The target was the small subunit of phosphomevalonate dehydratase from the TACK group: MRLRCRRVVGGRGEGEAVVSKKPLSFLEGVDVKTGVIIDPELEAVGETVSGKVLVFPWCRGSTVGTYAIYGLASNGVAPSAMVCVEADIVSAVGCAMAGIPLVHRVERNPLTVIRSGDYVVVDADRGVVEVMSRRLGKRSRRL

The starting design was an 80-residue minibinder: MNLSSITEEEAKELEKILKKKFKGVKPIFKDEKDFLRRKEELKKAVRLIGEDEGYTEEVIEILKNMFVNVDKWNYGRQLQ

Backbone model:
């Protein structure tokens, strides 16, 4: 599945998707040392964002979360890319400084068309998100 | 705290809190050229989401002071 989107921060990143249907606080909801989601209100609690494509609506909470995003990159546990329903100032600034590709305003709601574990390619420079089902990537296609 | 319109005094106080909370966070940019490139990407990103660039300048200064070893790559130089 190939989806058009809008660039916020340039670059290309890919990996398994981690999807949070609720807004995320990088300051309070993610361990900056490990990249693990620690907010118990999120269905993705316990999953790491490190090397993943993080899919979520927008950041919530303090704009200090900008520095938490940068801290993830400094610690080597940042997402490979981020996909927002609609990017906010925290994600935009944090991703730009951290060098994390960021897109938003995907032509279909990314929270419904991307499942955790799907393989996702984010090409922010071209404004494209490619979604490959985990089953389709595991020889299920031989059926 | 809303970082989109903080004063210089508030920024300095925030910097102290963040340095304590994010102890051990190291710069991820190679040199001044890489930092300037990320700064321009930040300004572009803020414009692309339709936000006020006022937040950008204050955040850039805080990040520069917290996450960049200015002595390492800007040996004896003043702030730009």
């Amino acid at each position: 599945m190939r989806l058009r989107c809008r660039r916020v921060v340039g670059g290309r990143g890919e990996g398994e998707a981690v999807v949070s249907k609720k807004p995320l606080s990088f300051l309070e909801g993610v361990d900056v040392k490990t990249g693990v989601i620690i907010d118990p209100e999120l269905e993705a609690v316990g999953e790491t964002v490190s090397g993943k494509v993080l899919v979520f609506p927008w950041c919530r909470g303090s704009t200090v979360g900008t520095y938490a995003i940068y801290g993830l990159a400094s610690n080597g546990v940042a997402p490979s890319a981020m996909v927002c329903v609609e990017a906010d100032i925290v994600s935009a600034v944090g991703c730009a400084m951290a060098g994390i590709p960021l897109v938003h305003r995907v032509e279909r709601n990314p929270l419904t068309v991307i499942r955790s574990g799907d393989y996702v390619v984010v090409d922010a420079d071209r404004g494209v998100v490619e979604v490959m089902s985990r089953r389709l990537g595991k020889r299920s296609r031989r059926l | 705290m809303n970082l989109s319109s903080i004063t210089e005094e508030e920024a300095k106080e925030l910097e102290k809190i963040l340095k304590k909370k994010f102890k051990g966070v190291k710069p991820i940019f190679k040199d001044e050229k890489d930092f300037l490139r990320r700064k321009e990407e930040l300004k572009k990103a803020v414009r692309l989401i339709g936000e006020d660039e006022g937040y950008t300048e204050e955040v850039i200064e805080i990040l520069k002071n917290m996450f960049v070893n200015v002595d390492k790559w800007n040996y004896g130089r003043q702030l730009q």

The site centered on the target's helices, which presented aromatic Tyr67 and Tyr70 and nonpolar Val64, Ile89, Val93 and Met97. Nearby strands and loops added the positive charges of Arg6, Arg7 and Arg105.

Each trial edited the best binder so far, called the template. All structures and outcomes here were model predictions, untested by experiment.

## Trial 1: Two aromatic rings

Glu41 to Trp was paired with Ile62 to Phe. Glu41 had formed a salt bridge with target Arg7 and a hydrogen bond to the target's Gly10 backbone, while Ile62 touched target Tyr67. The predicted outcome was a large loss of binding. The variant could not be placed reliably, so any role for bulk or lost charge remained a guess.

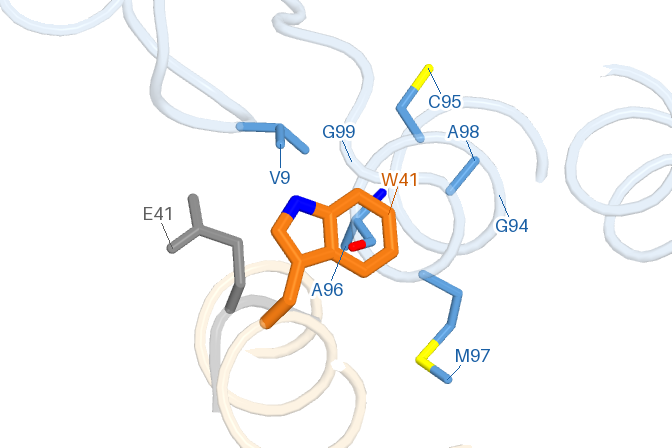
Glu41 to Trp overlaid on the template's pose, with the old side chain gray, the new one orange, and target residues including Val9 and Ala96 blue. Dashes in these pictures mark polar contacts in a single prediction; the description keeps to bonds found in a majority of the models.

## Trial 2: Positions 3 and 49

Leu3 to Asn and Ile49 to Met changed residues resting on target Thr63 and on target Val8, Asp88 and Ile89, respectively. Of the two designs, the template was the better predicted binder. No dependable pose emerged to explain why.

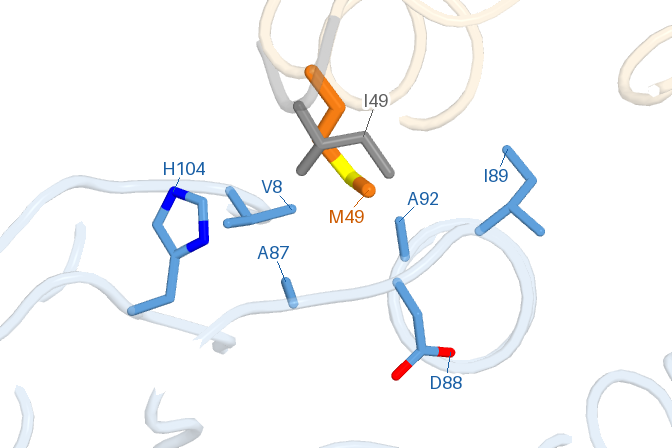
Ile49 to Met, with target Val8, Asp88 and Ile89.

## Trial 3: Moving a negative charge

Asn2 to Asp altered a residue with no steady target contact, and Glu41 to Ala removed target Arg7's partner. By the model's reckoning, the variant bound far more weakly than the template. Its contacts were uncertain, though alanine cannot make side-chain hydrogen bonds.

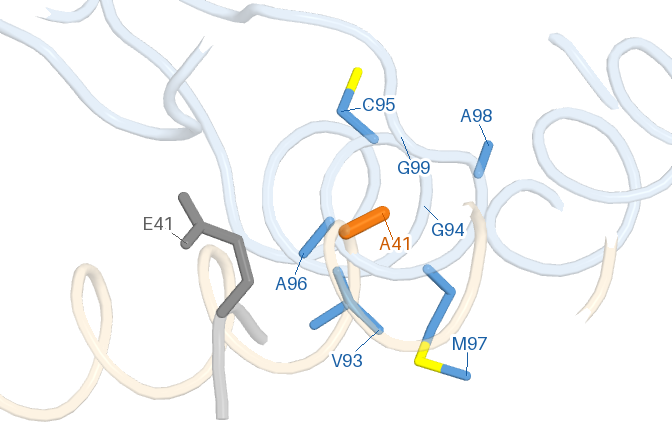
Glu41 to Ala, overlaid near target Ala96 and Met97.

## Trial 4: Positions 22 and 55

Phe22 to Leu replaced a ring touching target Val32, Tyr67 and Ala68. Tyr55 to Pro replaced one that hydrogen-bonded to target Thr66 and touched target Ile89 and Val93. Predicted recognition of the target was about equal to the template's, and neither edit was kept. Leu22 still reached target Val32 and Tyr67, and Pro55 target Val93, which may have sufficed.

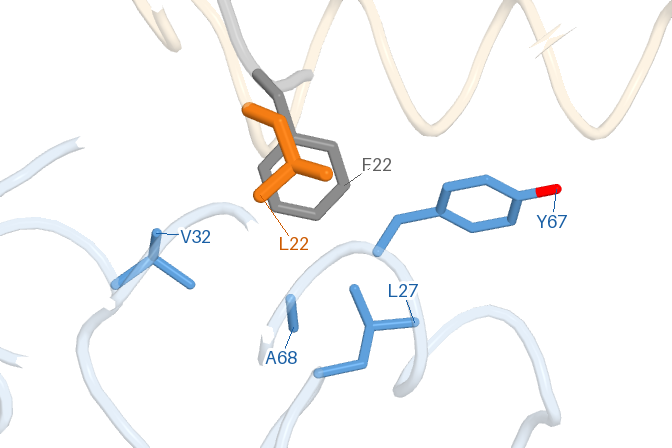
Phe22 to Leu, with target Val32, Tyr67 and Ala68.

## Trial 5: Positions 41 and 67

Glu41 to Ile made target Arg7's partner nonpolar, while Phe67 to Trp enlarged a ring lying against target Tyr70. Against the template, the edits were predicted to leave a poorer binder. Without a trustworthy pose, the cause stayed open.

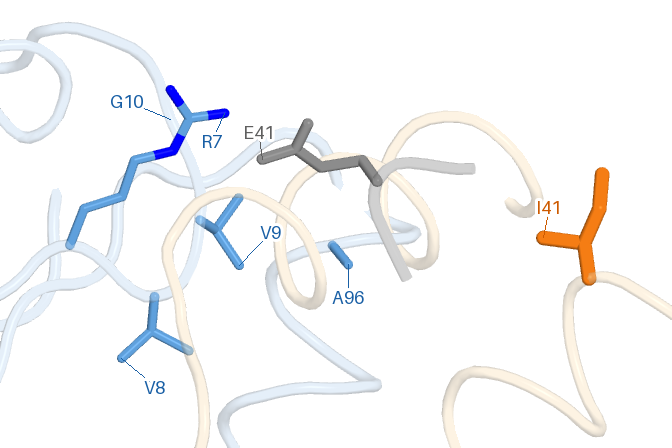
Glu41 to Ile, overlaid near target Arg7 and Gly10.

## Trial 6: Two neutral replacements

Lys26 to Ser changed a residue whose backbone hydrogen-bonded to target Ser74, and Glu41 to Gln neutralized the charge facing target Arg7. The modelled complex held together far less tightly than the template's. The salt bridge may have mattered in this template, but no clear pose supported that inference.

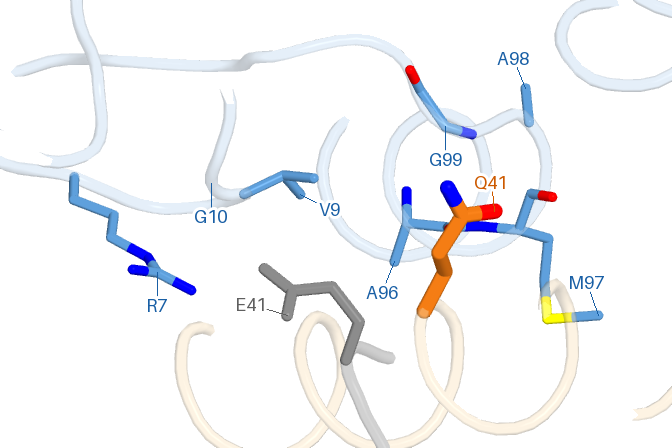
Glu41 to Gln, overlaid near target Arg7 and Gly10.

## Trial 7: Along the second helix

Ala45 to Gly removed a methyl group touching target Val8 and Ala92, and Glu51 to Lys reversed a charge beside target Ile89. The computed outcome was a steep loss of binding. The pose was unresolved, although flexible glycine may have destabilized the helix.

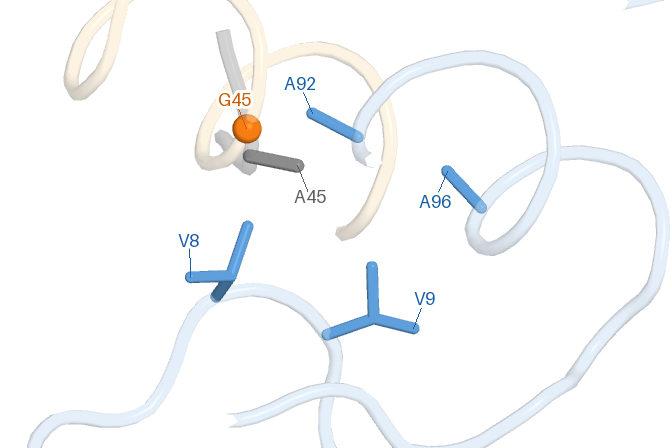
Ala45 to Gly, with target Val8 and Ala92.

## Trial 8: A hydroxyl and a charge reversal

Phe22 to Tyr added a hydroxyl near target Tyr67, and Glu41 to Lys made target Arg7's partner positive. Between template and variant, the template was by far the better predicted binder. Charge repulsion was plausible, but the variant's position was too uncertain to tell.

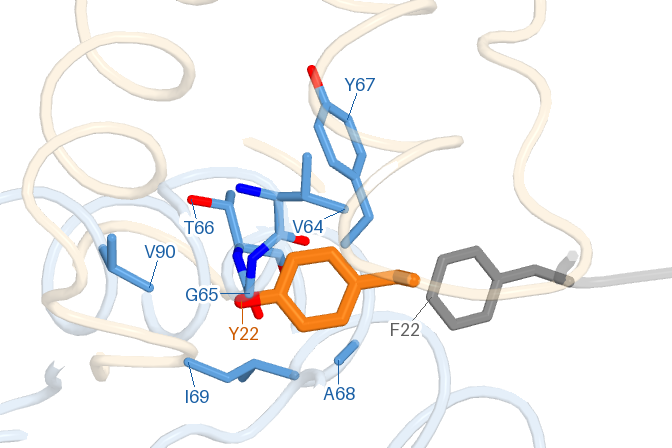
Phe22 to Tyr, overlaid near target Tyr67 and Ala68.

## Trial 9: Positions 41 and 63

Glu41 to Tyr replaced the acid facing target Arg7, and Leu63 to Ile reshaped a side chain touching target Tyr67 and Met97. The model judged the variant a much weaker binder than the template. It offered no reliable contacts to explain this.

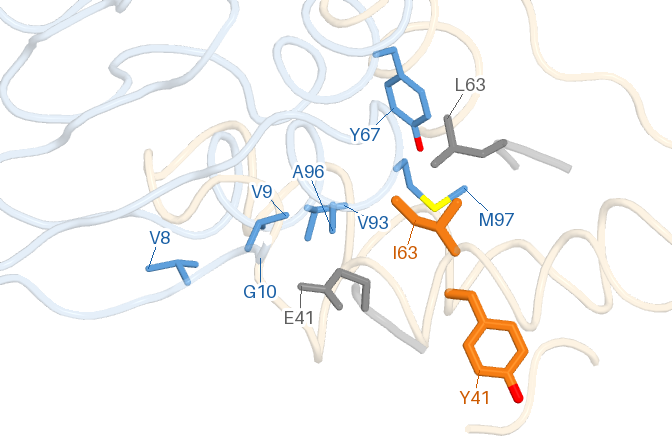
Glu41 to Tyr and Leu63 to Ile, overlaid near target Val9, Tyr67 and Met97.

## Trial 10: Positions 17 and 53

Ile17 to Trp and Glu53 to Gln changed two residues without steady target contacts. Predicted recognition improved greatly, and this variant became the template.

Trp17 lay against target Val64, and Gln53 hydrogen-bonded to the backbone of target Ala87. The pose shifted too, with binder Phe22 leaving target Val32 and gaining target Thr66 and Tyr70. A broad nonpolar ring and an amide able to donate a hydrogen bond may both have favored this arrangement, but neither edit was tried alone.

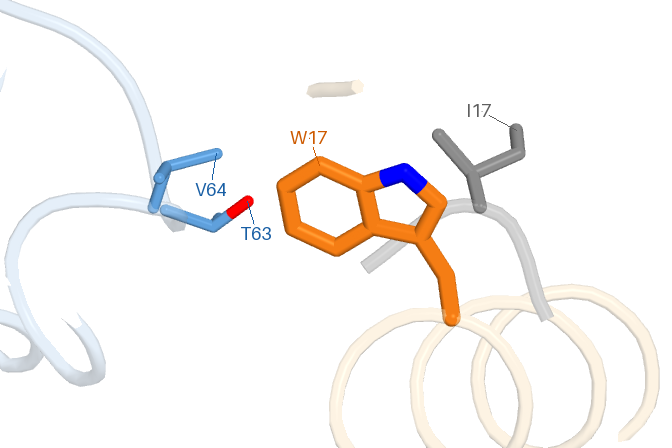
Ile17 to Trp, overlaid in the variant's pose with target Thr63 and Val64.

## Trial 11: Positions 21 and 67

Lys21 to Glu and Phe67 to Met changed residues now touching target Tyr67 and target Ile89 and Val93, respectively. Against the new template, they were predicted to leave a far poorer binder. Glu21 only grazed target Tyr67 and Met67 settled on target Met97, suggesting that useful packing had been lost.

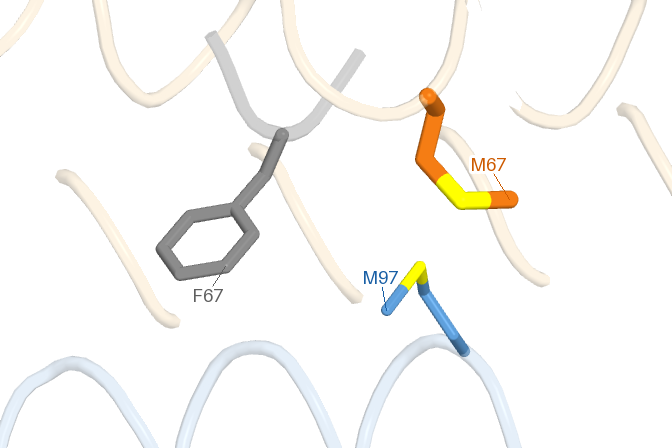
Phe67 to Met, overlaid near target Met97.

## Trial 12: Two larger side chains

Lys21 to Arg altered the contact with target Tyr67, while Asn74 to Trp replaced a hydrogen-bond partner of target Tyr70. The complex was predicted to be much less tight than the template's. Arg21 turned to target Leu27, and Trp74 touched target Tyr70 without the hydrogen bond. Binder Phe22 also lost target Thr66 and Tyr70, perhaps adding to the cost.

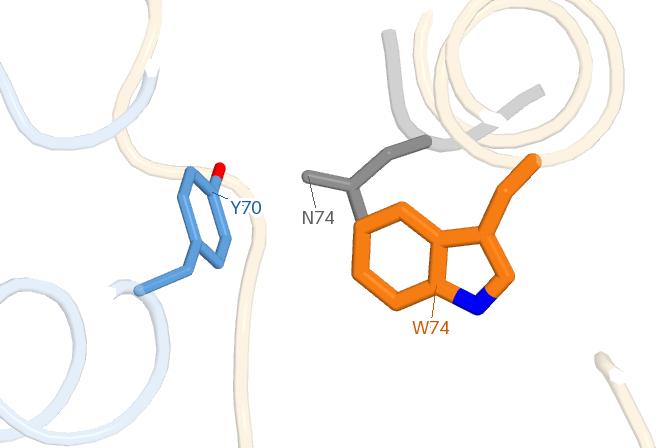
Asn74 to Trp, overlaid near target Tyr70.

## Trial 13: Positions 28 and 71

Ile28 to Met changed a residue nestled among target Tyr70, Ala73, Ser74 and Ala98, and Asp71 to Asn one touching target Met97. The predicted outcome was no real change in binding, so the template stayed. Both replacements kept their partners except target Ala98, which probably made them easy to accommodate.

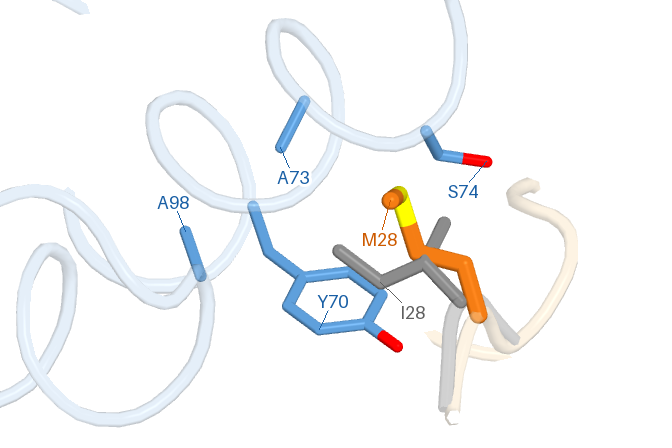
Ile28 to Met, with target Tyr70, Ala73, Ser74 and Ala98.

## Trial 14: Two leucines

Leu3 to His replaced a residue touching target Thr63 and Ile89, and Leu18 to Val shortened one that just brushed target Thr63. Of the two designs, the template was expected to bind far better. Neither new residue held a steady target contact, suggesting that leucine's reach and nonpolar shape mattered at one or both positions.

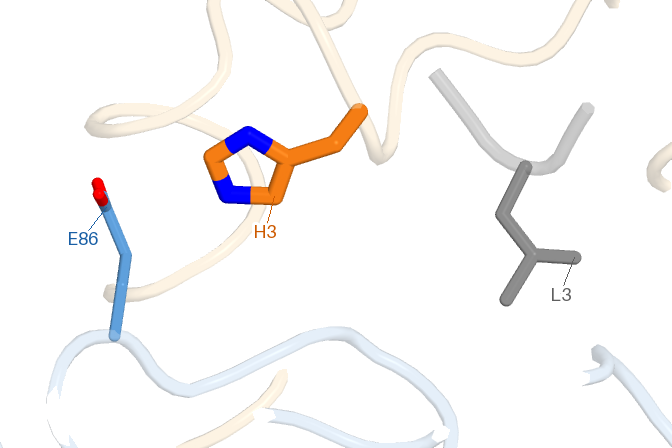
Leu3 to His, overlaid near target Glu86.

## Trial 15: Methionine and glutamine

Phe22 to Met replaced a ring against target Thr66, Tyr67, Tyr70 and Met97, and Glu41 to Gln again neutralized target Arg7's partner. By the model's reckoning, the variant bound about as well as the template, which was retained.

Met22 kept target Tyr70 and Met97. Gln41 lost the salt bridge but still hydrogen-bonded to target Gly10, so the charge seemed dispensable here. Both the template and the accompanying edit differed from trial 6, and either could explain the contrast.

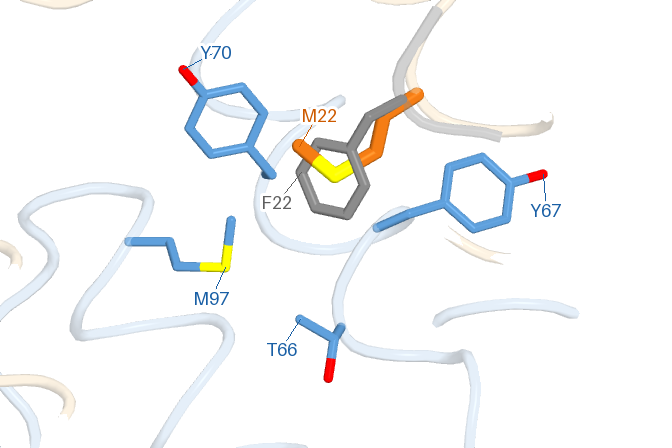
Phe22 to Met, with target Thr66, Tyr67, Tyr70 and Met97.

## Trial 16: Positions 22 and 52

Phe22 to His made the ring against target Tyr67 and Tyr70 more polar. Asp52 to Glu lengthened an acid that bridged target Arg6 and Arg105, close to target Glu86. Predicted recognition was far poorer than the template's. His22 merely skimmed target Tyr67, while Glu52 lost target Arg6 and stayed near the like-charged Glu86. Lost nonpolar packing was one plausible cause.

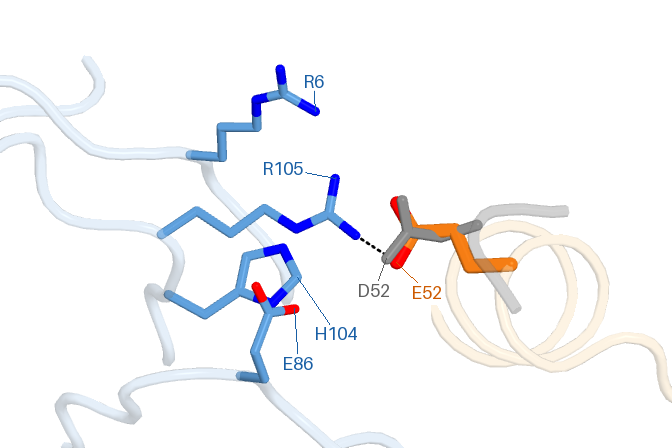
Asp52 to Glu, with target Arg6, Glu86, His104 and Arg105.

## Trial 17: Two glutamates

Leu14 to Glu changed a residue resting on target Thr63, and Asp52 to Glu again lengthened the partner of target Arg6 and Arg105. The edits were predicted to make a better binder, and both entered the template.

Glu14 added a hydrogen bond to target Thr63. Glu52 bridged both arginines, hydrogen-bonded to target His104 and no longer sat close to target Glu86. These polar contacts probably helped, although trial 16 showed that Glu52 did not guarantee a gain.

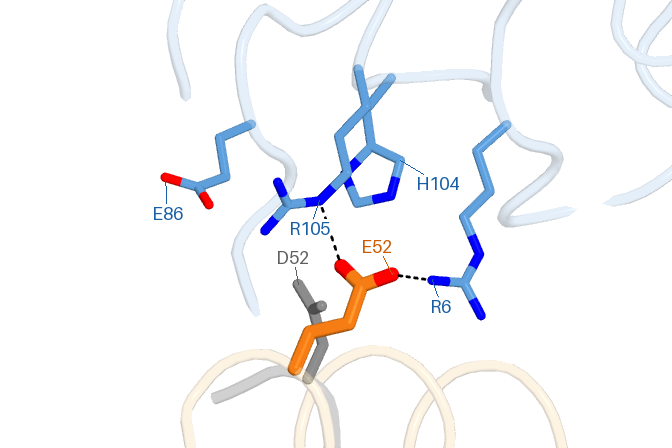
Asp52 to Glu, with target Arg6, Glu86, His104 and Arg105.

## Trial 18: Positions 53 and 71

Gln53 to Val removed the amide bonded to target Ala87, and Asp71 to Glu extended a residue touching target Met97. The modelled complex was about as tight as the template's, and neither edit was kept. Glu71 retained its partner while Val53 had no steady one, suggesting that the hydrogen bond was not essential here.

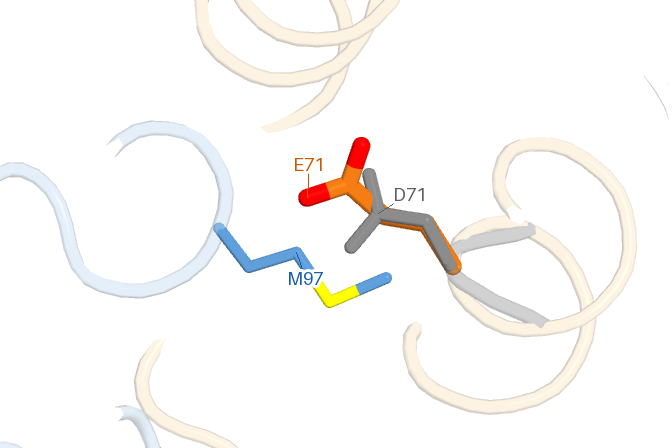
Asp71 to Glu, with target Met97.

## Trial 19: Two lysines

Lys21 to Ile changed a residue lying on target Val64 and Tyr67, and Lys26 to Gly one whose backbone bonded to target Ser74. The predicted outcome was a loss of binding, leaving the template in place. Those contacts all survived, so they did not explain the result.

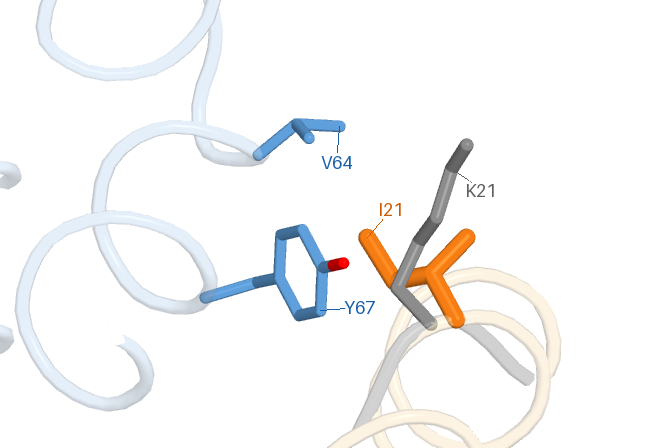
Lys21 to Ile, with target Val64 and Tyr67.

## What this target wanted

The best design came from trial 17 and was predicted to bind far better than the start. It carried Leu14 to Glu, Ile17 to Trp, Asp52 to Glu and Glu53 to Gln: MNLSSITEEEAKEEEKWLKKKFKGVKPIFKDEKDFLRRKEELKKAVRLIGEEQGYTEEVIEILKNMFVNVDKWNYGRQLQ

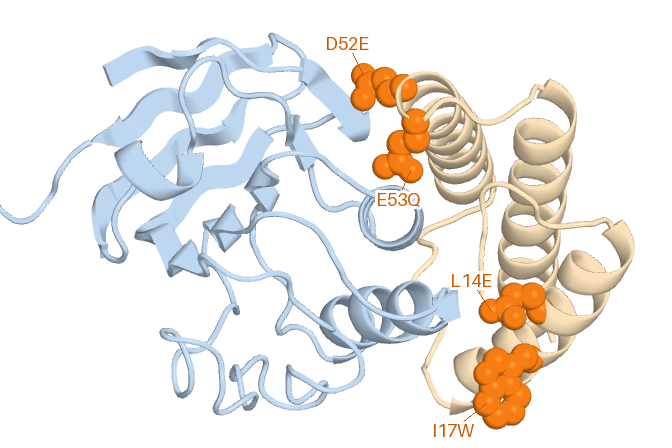
The final complex, with the target pale blue, the binder pale orange and side chains that differ from the start as orange spheres.

The predictions favored a nonpolar center, with binder Phe22 against target Tyr67 and Tyr70, binder Phe67 and Leu42 on target Val93 and Met97, and binder Leu3 and Ile49 on target Ile89. Methionine was tolerated at binder positions 22 and 28. Trp17 and Gln53 together brought the largest predicted gain, although Trp17 had no steady target contact in the final complex.

Around that center, the predictions favored polar partners: binder Glu14 for target Thr63, binder Glu52 for target Arg6, His104 and Arg105, and binder Glu41 for target Arg7 and Gly10. Gln41 was tolerated only in a variant made after the pose shifted.

They disfavored variants with polar residues at binder position 3, histidine at 22, glycine at 45 or tryptophan at 74, along with those replacing binder Lys21 or Phe67 and most replacing Glu41. Because every edit came with a partner, these warnings applied most firmly to the pairs tried.